# Editing a nanobody against a DUF4363 family protein

The starting design is a nanobody that sits against a helical, largely acidic face of its target, a DUF4363 family protein from Bacillota. Structures and effects on binding alike are computed predictions, not measurements.

Target sequence: MKKELIAGTLLILLLAASYYNVYWLDRFVGELEDEVILSRACMEAGQFTDAEASLRRAIDRWIAADGYTHIFIRHSEIDSATDAFYDLLSDVKARDTESAVGSTEKVMAHLQGLVGMERPTLGSIF

Starting binder: DVQLVESGGGLVQPGGSLRLSCAASESIYGLRILAWYRQGPGEQRELVAVILRRGYTYYADSVKGRFTISRDNAKNMVYLLMSNLRPEDTAVYYCNRDPSGPWGQGTQVTVSS

Computed backbone of the complex, before any changes:
């Protein structure tokens, strides 16, 4: 009886933590995407200081969450996304709008990849 | 493709207010970015205000504190409330989601002085 209750409680806690993780990651990634998209819009409008400020907010949030993201995301995926962010920052600081558009697409692909991990399995429930 | 149609422009006196509207042909809920641009006589088109899907806003320095962008996803509308208008705000105003894509006709705002 006590062991079944402990096991049931642990299972419920794991399911709750898994659900919270999906919610948090989706919200977190969405906030990063918003700043990156705003940075691109500023670059295309010739407002380079504002573009850099927006991108640096995204990078700061990404770096600040490092401990938490390592719980859910492989080190190689985190490193790849971090590299893509800094490649984009280099383009923004150089005021190279053409390169920044391509680098933005790479950052967005990395971010979308982070949230896409949970999708394909449940189409098979039926 | 979402079509965006601007309206609400007109002639106003300096210090006056005007609200521009941007009607979308289909749902704007999924659009990550919606923006107002303006182009004065003989000038390049400039970014005025941005609103992102999650509600973040950005304003050019020349309009901060005077203009407010908003979106109404239920009505598929984007608004630009312009307050304390100056003659320098005279321009054709455009609503757009993709600066490389097609532009609408825009709506003329004239601040007489």
């Amino acid at each position: 009886m006590k062991k079944e209750l402990i096991a049931g409680t642990l299972l419920i806690l794991l399911l709750a933590a898994s659900y919270y993780n999906v919610y948090w990651l989706d919200r977190f990634v969405g906030e990063l995407e918003d700043e990156v998209i705003l940075s691109r819009a500023c670059m295309e409008a010739g407002q380079f200081t504002d573009a850099e400020a927006s991108l640096r907010r995204a990078i700061d949030r990404w770096i600040a969450a490092d401990g938490y993201t390592h719980i859910f995301i492989r080190h190689s995926e985190i490193d790849s996304a971090t590299d893509a962010f800094y490649d984009l920052l280099s383009d923004v600081k150089a005021r190279d709008t053409e390169s920044a558009v391509g680098s933005t697409e790479k950052v967005m692909a990395h971010l979308q990849g982070l949230v896409g991990m949970e999708r394909p399995t449940l189409g098979s429930i039926f | 493709d979402v079509q965006l149609v601007e309206s609400g422009g007109g002639l106003v006196q300096p210090g006056g207010s005007l609200r521009l509207s941007c009607a979308a042909s289909e749902s704007i809920y999924g659009l990550r970015i919606l923006a107002w641009y303006r182009q004065g006589p003989g000038e390049q088109r400039e970014l005025v205000a941005v609103i992102l899907r999650r509600g973040y806003t950005y304003y050019a320095d020349s309009v901060k504190g005077r203009f407010t962008i908003s979106r109404d996803n239920a009505k598929n509308m984007v608004y630009l409330l312009m307050s304390n208008l100056r003659p320098e705000d005279t321009a054709v105003y455009y609503c757009n989601r993709d600066p490389s894509g097609p532009w609408g006709q825009g709506t003329q705002v004239t601040v007489s002085s």

Residues are numbered sequentially along each chain, not by an antibody scheme. In the binder's CDR1, Arg32 forms a salt bridge with target Glu33 and joins Ile33 against target Ile37. In CDR2, Val50, Leu52 and Arg54 rest on target Leu38, Asp34 and Gly30, respectively. Binder Tyr58 lies against target Leu38, Cys42 and Asp50, hydrogen-bonding to Gln47 and Asp50. From CDR3, Pro99 meets target Glu44.

Each round edits the current lead, the best binder so far, and is judged against it.

## Round 1

Does Arg32→Leu/Arg54→Ile/Tyr58→Glu hurt or help predicted binding? The arginines contact target Glu33, Ile37 and Gly30, while the tyrosine covers the target's Leu38/Cys42/Asp50 patch.

It hurts badly, and no reliable pose emerges. Removing two positive charges and adding a negative one near target Asp50 plausibly suits this acidic face poorly.

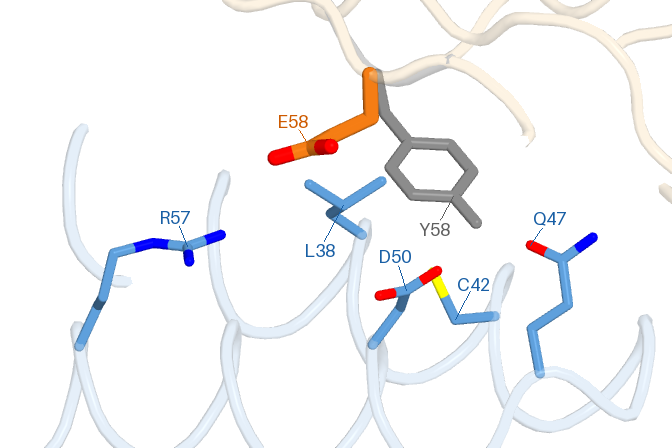
Tyr58→Glu, overlaid on the earlier pose near target Leu38, Cys42 and Asp50, with the old side chain gray, the new one orange and target residues blue. Only one of the repeated predictions is pictured each time, with dashes for its possible hydrogen bonds; the discussion ignores those that don't recur across predictions.

## Round 2

Is predicted binding enhanced by Leu52→Asp/Arg54→Tyr/Tyr58→Arg? The old residues touch target Asp34, Gly30 and the Leu38 patch, respectively.

No, it is greatly diminished, with no convincing placement. Binder Asp52 might repel target Asp34, and arginine may replace the ring at 58 poorly, but the effects cannot be separated.

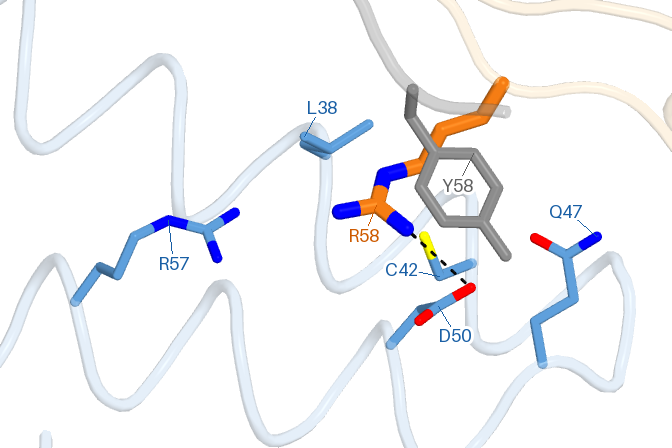
Tyr58→Arg beside target Leu38, Cys42, Gln47 and Asp50.

## Round 3

Good or bad for binding: Arg54→Ser/Tyr58→Leu/Pro99→Thr? These positions meet target Gly30, the Leu38 patch and Glu44.

Bad, by prediction, and the pose becomes uncertain. Smaller side chains at 54 and 58 probably cover less of the target, and losing proline may loosen CDR3.

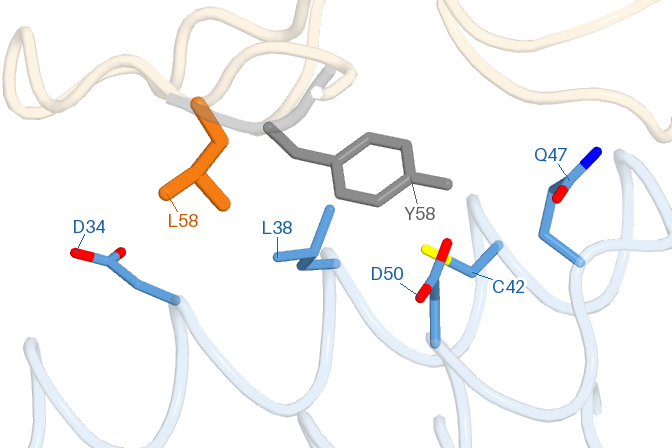
Tyr58→Leu near target Leu38, Cys42 and Asp50.

## Round 4

Is the Tyr58→Ser variant a stronger binder? The tyrosine provides both packing around target Leu38 and hydrogen bonds to Gln47 and Asp50.

No, it is predicted to be weaker, without a dependable pose. This lone edit shows that position 58 matters. Serine keeps a hydroxyl but presumably lacks the ring's reach and surface.

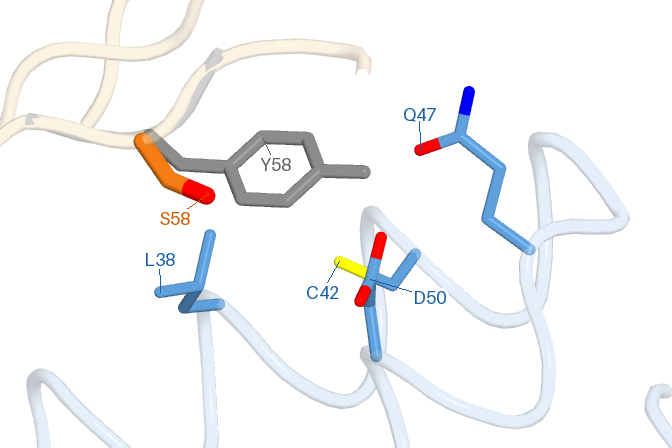
Tyr58→Ser, overlaid on the earlier pose beside target Leu38, Cys42, Gln47 and Asp50.

## Round 5

How does Arg54→Lys/Tyr58→Met/Pro99→Asp affect complex formation? The original residues lie on target Gly30, the Leu38 patch and Glu44.

Complex formation is predicted to be strongly disfavoured, and the binder finds no settled position. Flexible methionine may be a poor substitute for a ring, while binder Asp99 could repel target Glu44.

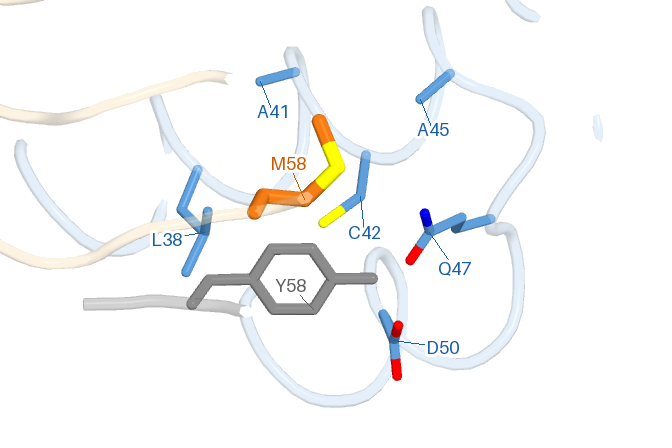
Tyr58→Met near target Leu38, Cys42 and Asp50.

## Round 6

Does Tyr58→Trp hurt or help? The tyrosine's ring lies on target Leu38, Cys42 and Asp50, with hydrogen bonds to Gln47 and Asp50.

It helps predicted binding, and this variant becomes the current lead. Tryptophan keeps the packing without those hydrogen bonds, and binder framework residue Leu47 gains contact with target Ala41. A broad aromatic surface seems to matter more here than the hydroxyl.

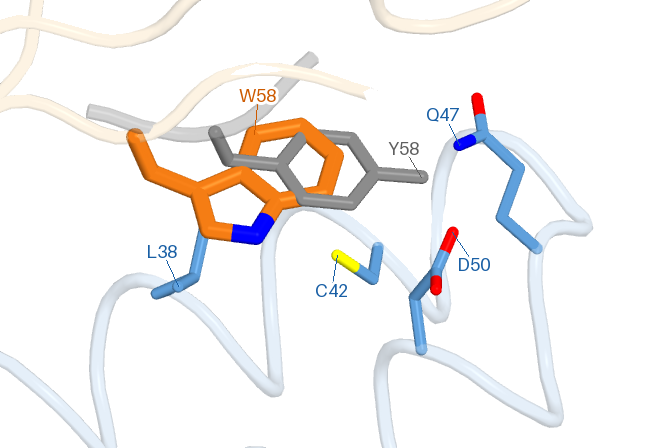
Tyr58→Trp with target Leu38, Cys42, Gln47 and Asp50.

## Round 7

Is binding enhanced by Tyr29→Glu/Leu34→Val/Leu52→Ala? Binder Tyr29 and Leu34 have no lasting target contact, while Leu52 rests on target Asp34.

No, predicted binding is greatly diminished, and no trustworthy pose remains. Trimming both leucines might undermine the binding loops, but the contacts do not identify a cause.

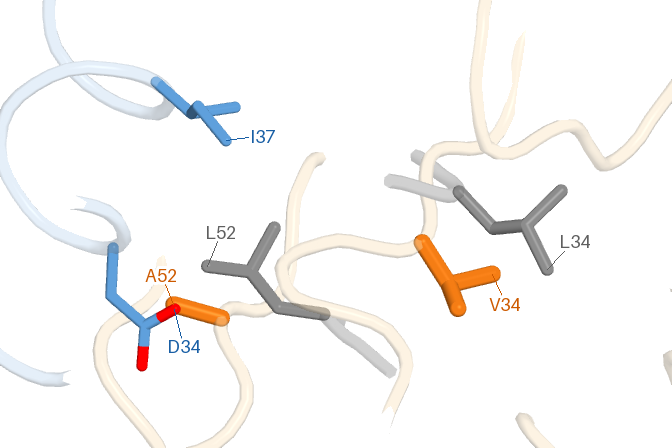
Leu52→Ala and Leu34→Val with target Asp34 and Ile37.

## Round 8

Good or bad for binding: Tyr29→Glu/Arg54→Tyr/Tyr56→Thr? In the current lead, Tyr29 makes no steady contact, Arg54 touches target Gly30 and forms a salt bridge with Asp34, and Tyr56 leans on target Leu38.

Very good, by prediction, and all three edits carry forward. Binder Tyr54 spreads over target Gly30, Glu31 and Asp34. The backbone at 54 and 56 hydrogen-bonds to that aspartate, as does the Thr56 side chain. Binder Leu52 adds target Ile37 and Leu38, while Leu47 moves from target Ala41, Cys42 and Gln47 to Ala45. Glu29 makes no steady contact.

The likely gain is a closer CDR2 fit around target Asp34, with a ring occupying the space above glycine, though no single edit can take the credit.

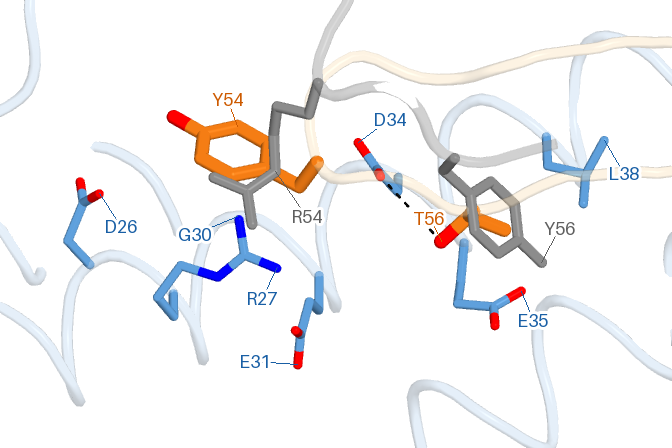
Arg54→Tyr and Tyr56→Thr around target Gly30, Glu31, Asp34 and Leu38.

## Round 9

Is the Leu52→Ala variant a stronger binder? The leucine now touches target Asp34, Ile37 and Leu38.

No, it is predicted to bind about as well, and the current lead stays. Alanine keeps only the contact with target Asp34, so the extra hydrophobic packing appears dispensable in this background.

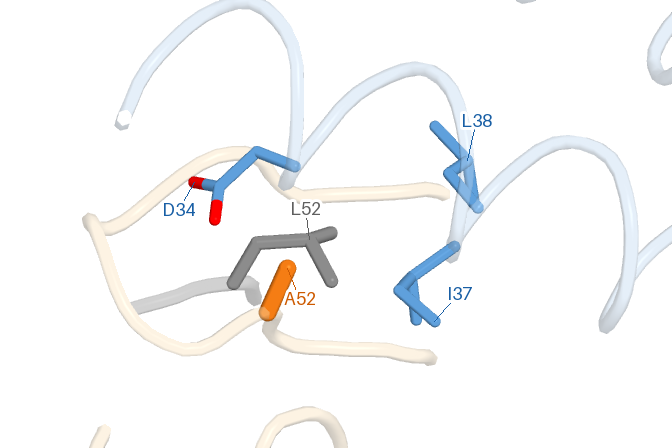
Leu52→Ala beside target Asp34, Ile37 and Leu38.

## Round 10

What does Tyr54→Val do to complex formation? The tyrosine covers target Gly30, Glu31 and Asp34, and its backbone bonds to Asp34.

Complex formation is predicted to be strongly disfavoured. Valine only grazes target Asp34, the pose shifts, and binder Gly55 and Thr56 lose their backbone bonds to it. The ring probably helps seat the whole loop.

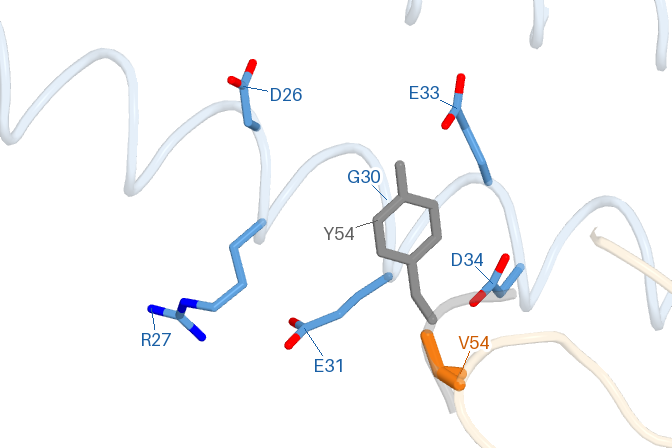
Tyr54→Val near target Gly30, Glu31 and Asp34.

## Round 11

Does Leu34→Val/Thr57→Ile/Ser100→Asn hurt or help? Binder Thr57 brushes target Leu38, and the other two have no regular contact.

It helps predicted binding, making this the current lead. Val34 and Ile57 make no steady contact and Asn100 only skims target Glu44, so the contacts do not explain the gain. Each edit from round 7 has now been tolerated elsewhere, suggesting that combination and background matter.

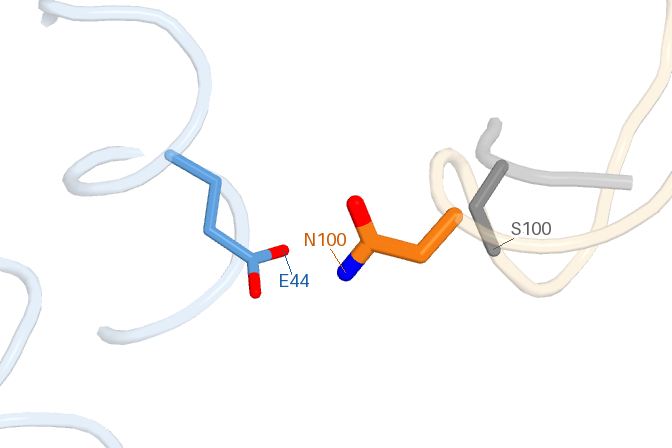
Ser100→Asn beside target Glu44.

## Round 12

Is binding enhanced by Arg32→His/Ile33→Leu/Val50→Phe? Arg32 pairs with target Glu33 and touches Ile37 and Met108. Binder Ile33 and Val50 sit on target Ile37 and Leu38.

No, predicted binding is greatly diminished, and the pose shifts. His32 loses contact, Leu33 grazes target Leu122 and Ile125, and Phe50 meets target Ala41 and Ile125. Binder Tyr37 and Leu47 also engage the target's tail, while Leu52 leaves target Leu38 and Arg53 loses its bond to target Asp34. Phenylalanine may be too bulky for the original fit, though it is not tested alone.

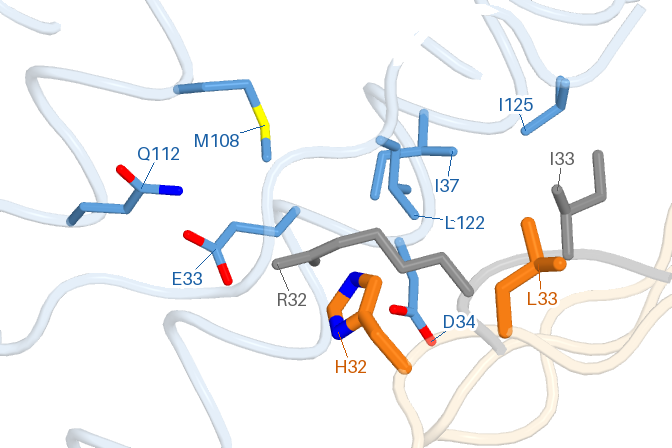
Arg32→His and Ile33→Leu with target Glu33, Ile37, Leu122 and Ile125.

## Round 13

Good or bad for binding: Leu52→Arg/Tyr54→Gln/Asn100→Lys? Leu52 and Tyr54 cover the target helix from Gly30 to Leu38, and Asn100 lightly touches target Glu44.

Very bad, by prediction, with no credible pose. Added positive charge is evidently not enough on this acidic face. Arginine may crowd position 52, and glutamine lacks the ring at 54.

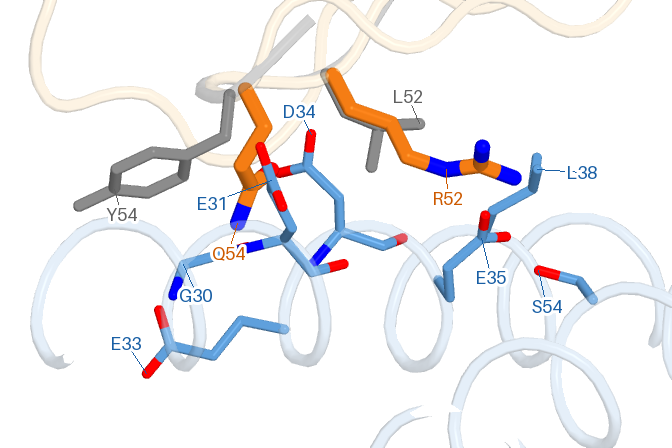
Tyr54→Gln and Leu52→Arg, overlaid on the earlier pose near target Gly30, Asp34 and Leu38.

## Round 14

Is Arg32→Gln/Arg53→His/Asn100→Arg a stronger binder? Arg32 contacts target Glu33, Ile37 and Met108, Arg53 bonds through its backbone to target Asp34, and Asn100 brushes target Glu44.

No, it is predicted to bind about as well and is not kept. Gln32 retains only target Ile37, His53 grazes target Asp34, and Arg100 approaches the like-charged target Arg40. The salt bridge to Glu33 appears optional.

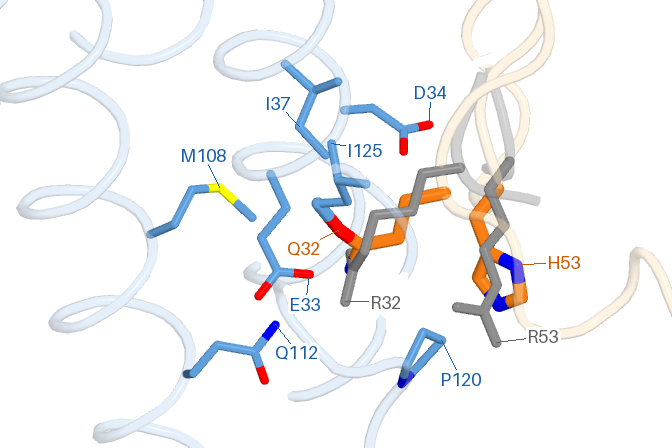
Arg32→Gln and Arg53→His near target Glu33, Asp34 and Ile37.

## Round 15

How does Glu29→Ser/Gly30→Ser/Arg32→Asn affect complex formation? Of these binder residues, only Arg32 steadily engages the target, at Glu33, Ile37 and Met108.

It is predicted to be essentially unaffected, so the current lead stands. Neither serine makes steady contact, and Asn32 rests on target Ile37, which may be all this position needs to do.

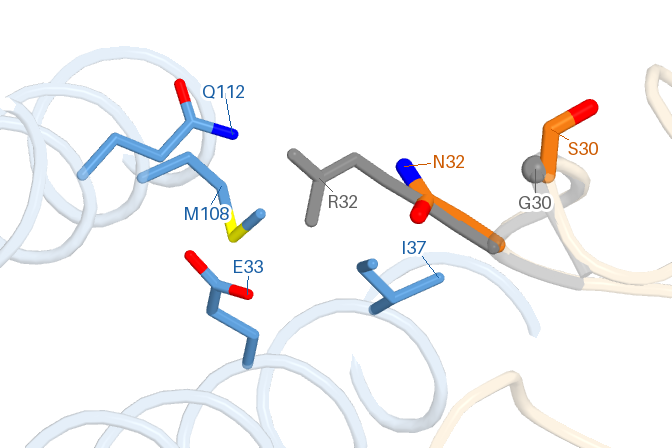
Arg32→Asn and Gly30→Ser with target Glu33, Ile37 and Met108.

## Round 16

Does Arg32→Leu/Tyr54→His/Gly101→Ala hurt or help? Arg32 meets target Glu33, Ile37 and Met108, Tyr54 covers target Gly30, Glu31 and Asp34, and Gly101 has no steady partner.

Neither, by prediction, and the edits are set aside. Leu32 keeps target Ile37, and Ala101 adds no contact. His54 lies on target Gly30 and Asp34, hydrogen-bonding to the glycine's backbone and to the aspartate, although binder Arg53 loses its bond to Asp34. Another flat ring can apparently stand in for tyrosine.

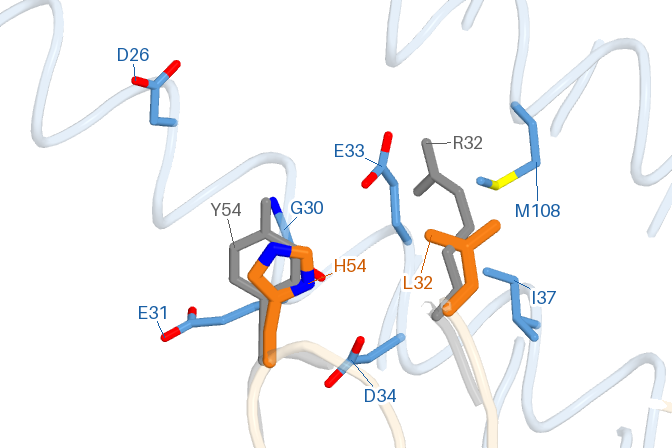
Tyr54→His and Arg32→Leu near target Gly30, Asp34 and Ile37.

## Round 17

Is binding enhanced by Tyr54→Lys/Gly55→Lys/Trp58→Phe? Tyr54 lies over target Gly30 and Glu31, and both it and Gly55 bond through the backbone to target Asp34. Trp58 covers target Leu38, Cys42, Gln47 and Asp50, now with a hydrogen bond to Asp50.

No, predicted binding is greatly diminished. Lys54 keeps target Gly30 and Asp34, but binder positions 53, 55 and 56 lose their backbone bonds to Asp34. Phe58 keeps the packing but no hydrogen bond. A new salt bridge from binder Arg53 to target Glu33 does not compensate. The turn may need glycine's flexibility, though both ring changes could also contribute.

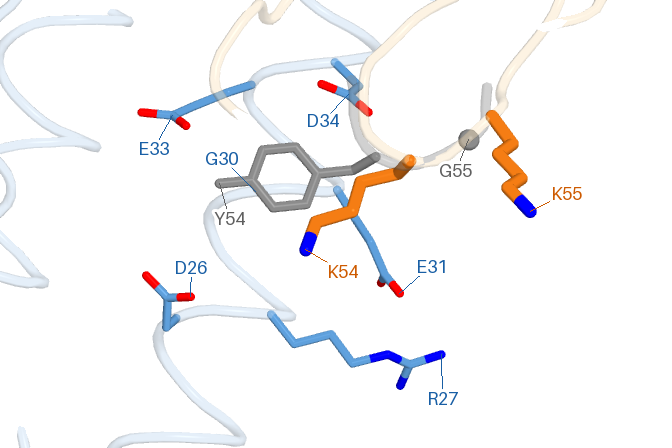
Tyr54→Lys and Gly55→Lys near target Gly30, Glu33 and Asp34.

## Round 18

Good or bad for binding: Arg53→Gln/Tyr54→Ile/Asn100→Phe? The backbone at 53 and 54 bonds to target Asp34, Tyr54 also covers target Gly30 and Glu31, and Asn100 skims target Glu44.

Very bad, by prediction. Gln53 only brushes target Asp34, yet Ile54 keeps the tyrosine's contacts and adds target Arg27, while Phe100 rests on target Glu44. These contacts hardly explain so large a drop. As with valine, a branched side chain may fit position 54 less well than a ring.

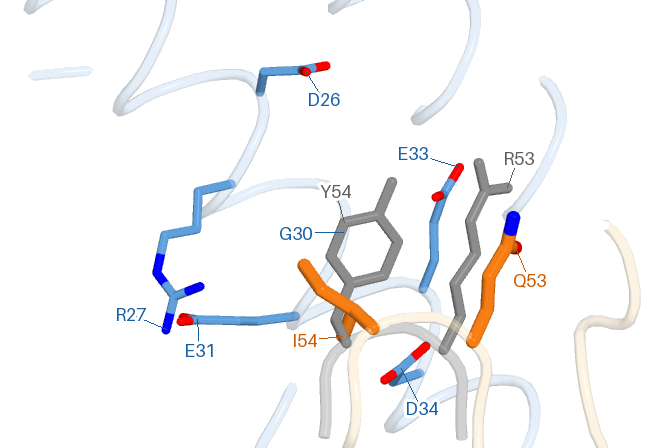
Tyr54→Ile and Arg53→Gln near target Arg27, Gly30, Glu31 and Asp34.

## What this target wants

The best design is the one from round 11, carrying Tyr29→Glu/Leu34→Val/Arg54→Tyr/Tyr56→Thr/Thr57→Ile/Tyr58→Trp/Ser100→Asn. It is predicted to bind far better than the start, with a confidently modelled interface.

Final binder: DVQLVESGGGLVQPGGSLRLSCAASESIEGLRIVAWYRQGPGEQRELVAVILRYGTIWYADSVKGRFTISRDNAKNMVYLLMSNLRPEDTAVYYCNRDPNGPWGQGTQVTVSS

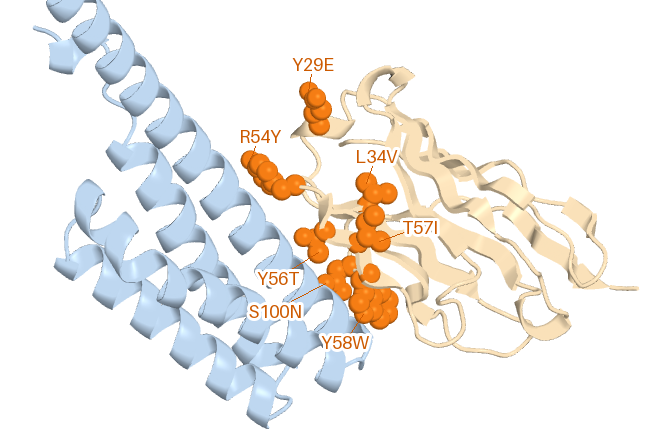
The final complex, with the target pale blue, the binder pale orange and side chains that differ from the start as orange spheres.

The predictions favour an interface carried by CDR2. Binder position 58 wants a large aromatic side chain, with tryptophan the best tried, over target Leu38, Cys42 and Asp50. Position 54 wants a flat ring, tyrosine or histidine, over target Gly30. The backbone from 53 to 56 cradles target Asp34, in a turn that includes Gly55 and the hydrogen-bonding Thr56.

Binder Ile33 and Val50 supply modest hydrophobic side chains against target Ile37 and Leu38 and seem best retained, although they are only changed together. Position 52 accepts leucine or alanine once the turn is seated. Position 32 tolerates arginine, glutamine, asparagine or leucine, all touching target Ile37.

The predictions argue against non-aromatic replacements at 54 or 58 and against anything that pulls the turn off target Asp34. On the weaker evidence of combined edits, they also discourage charge at 52 and bulk at 50 or 55. Acidic as this face is, the predictions favour shape and backbone hydrogen bonding over added positive charge.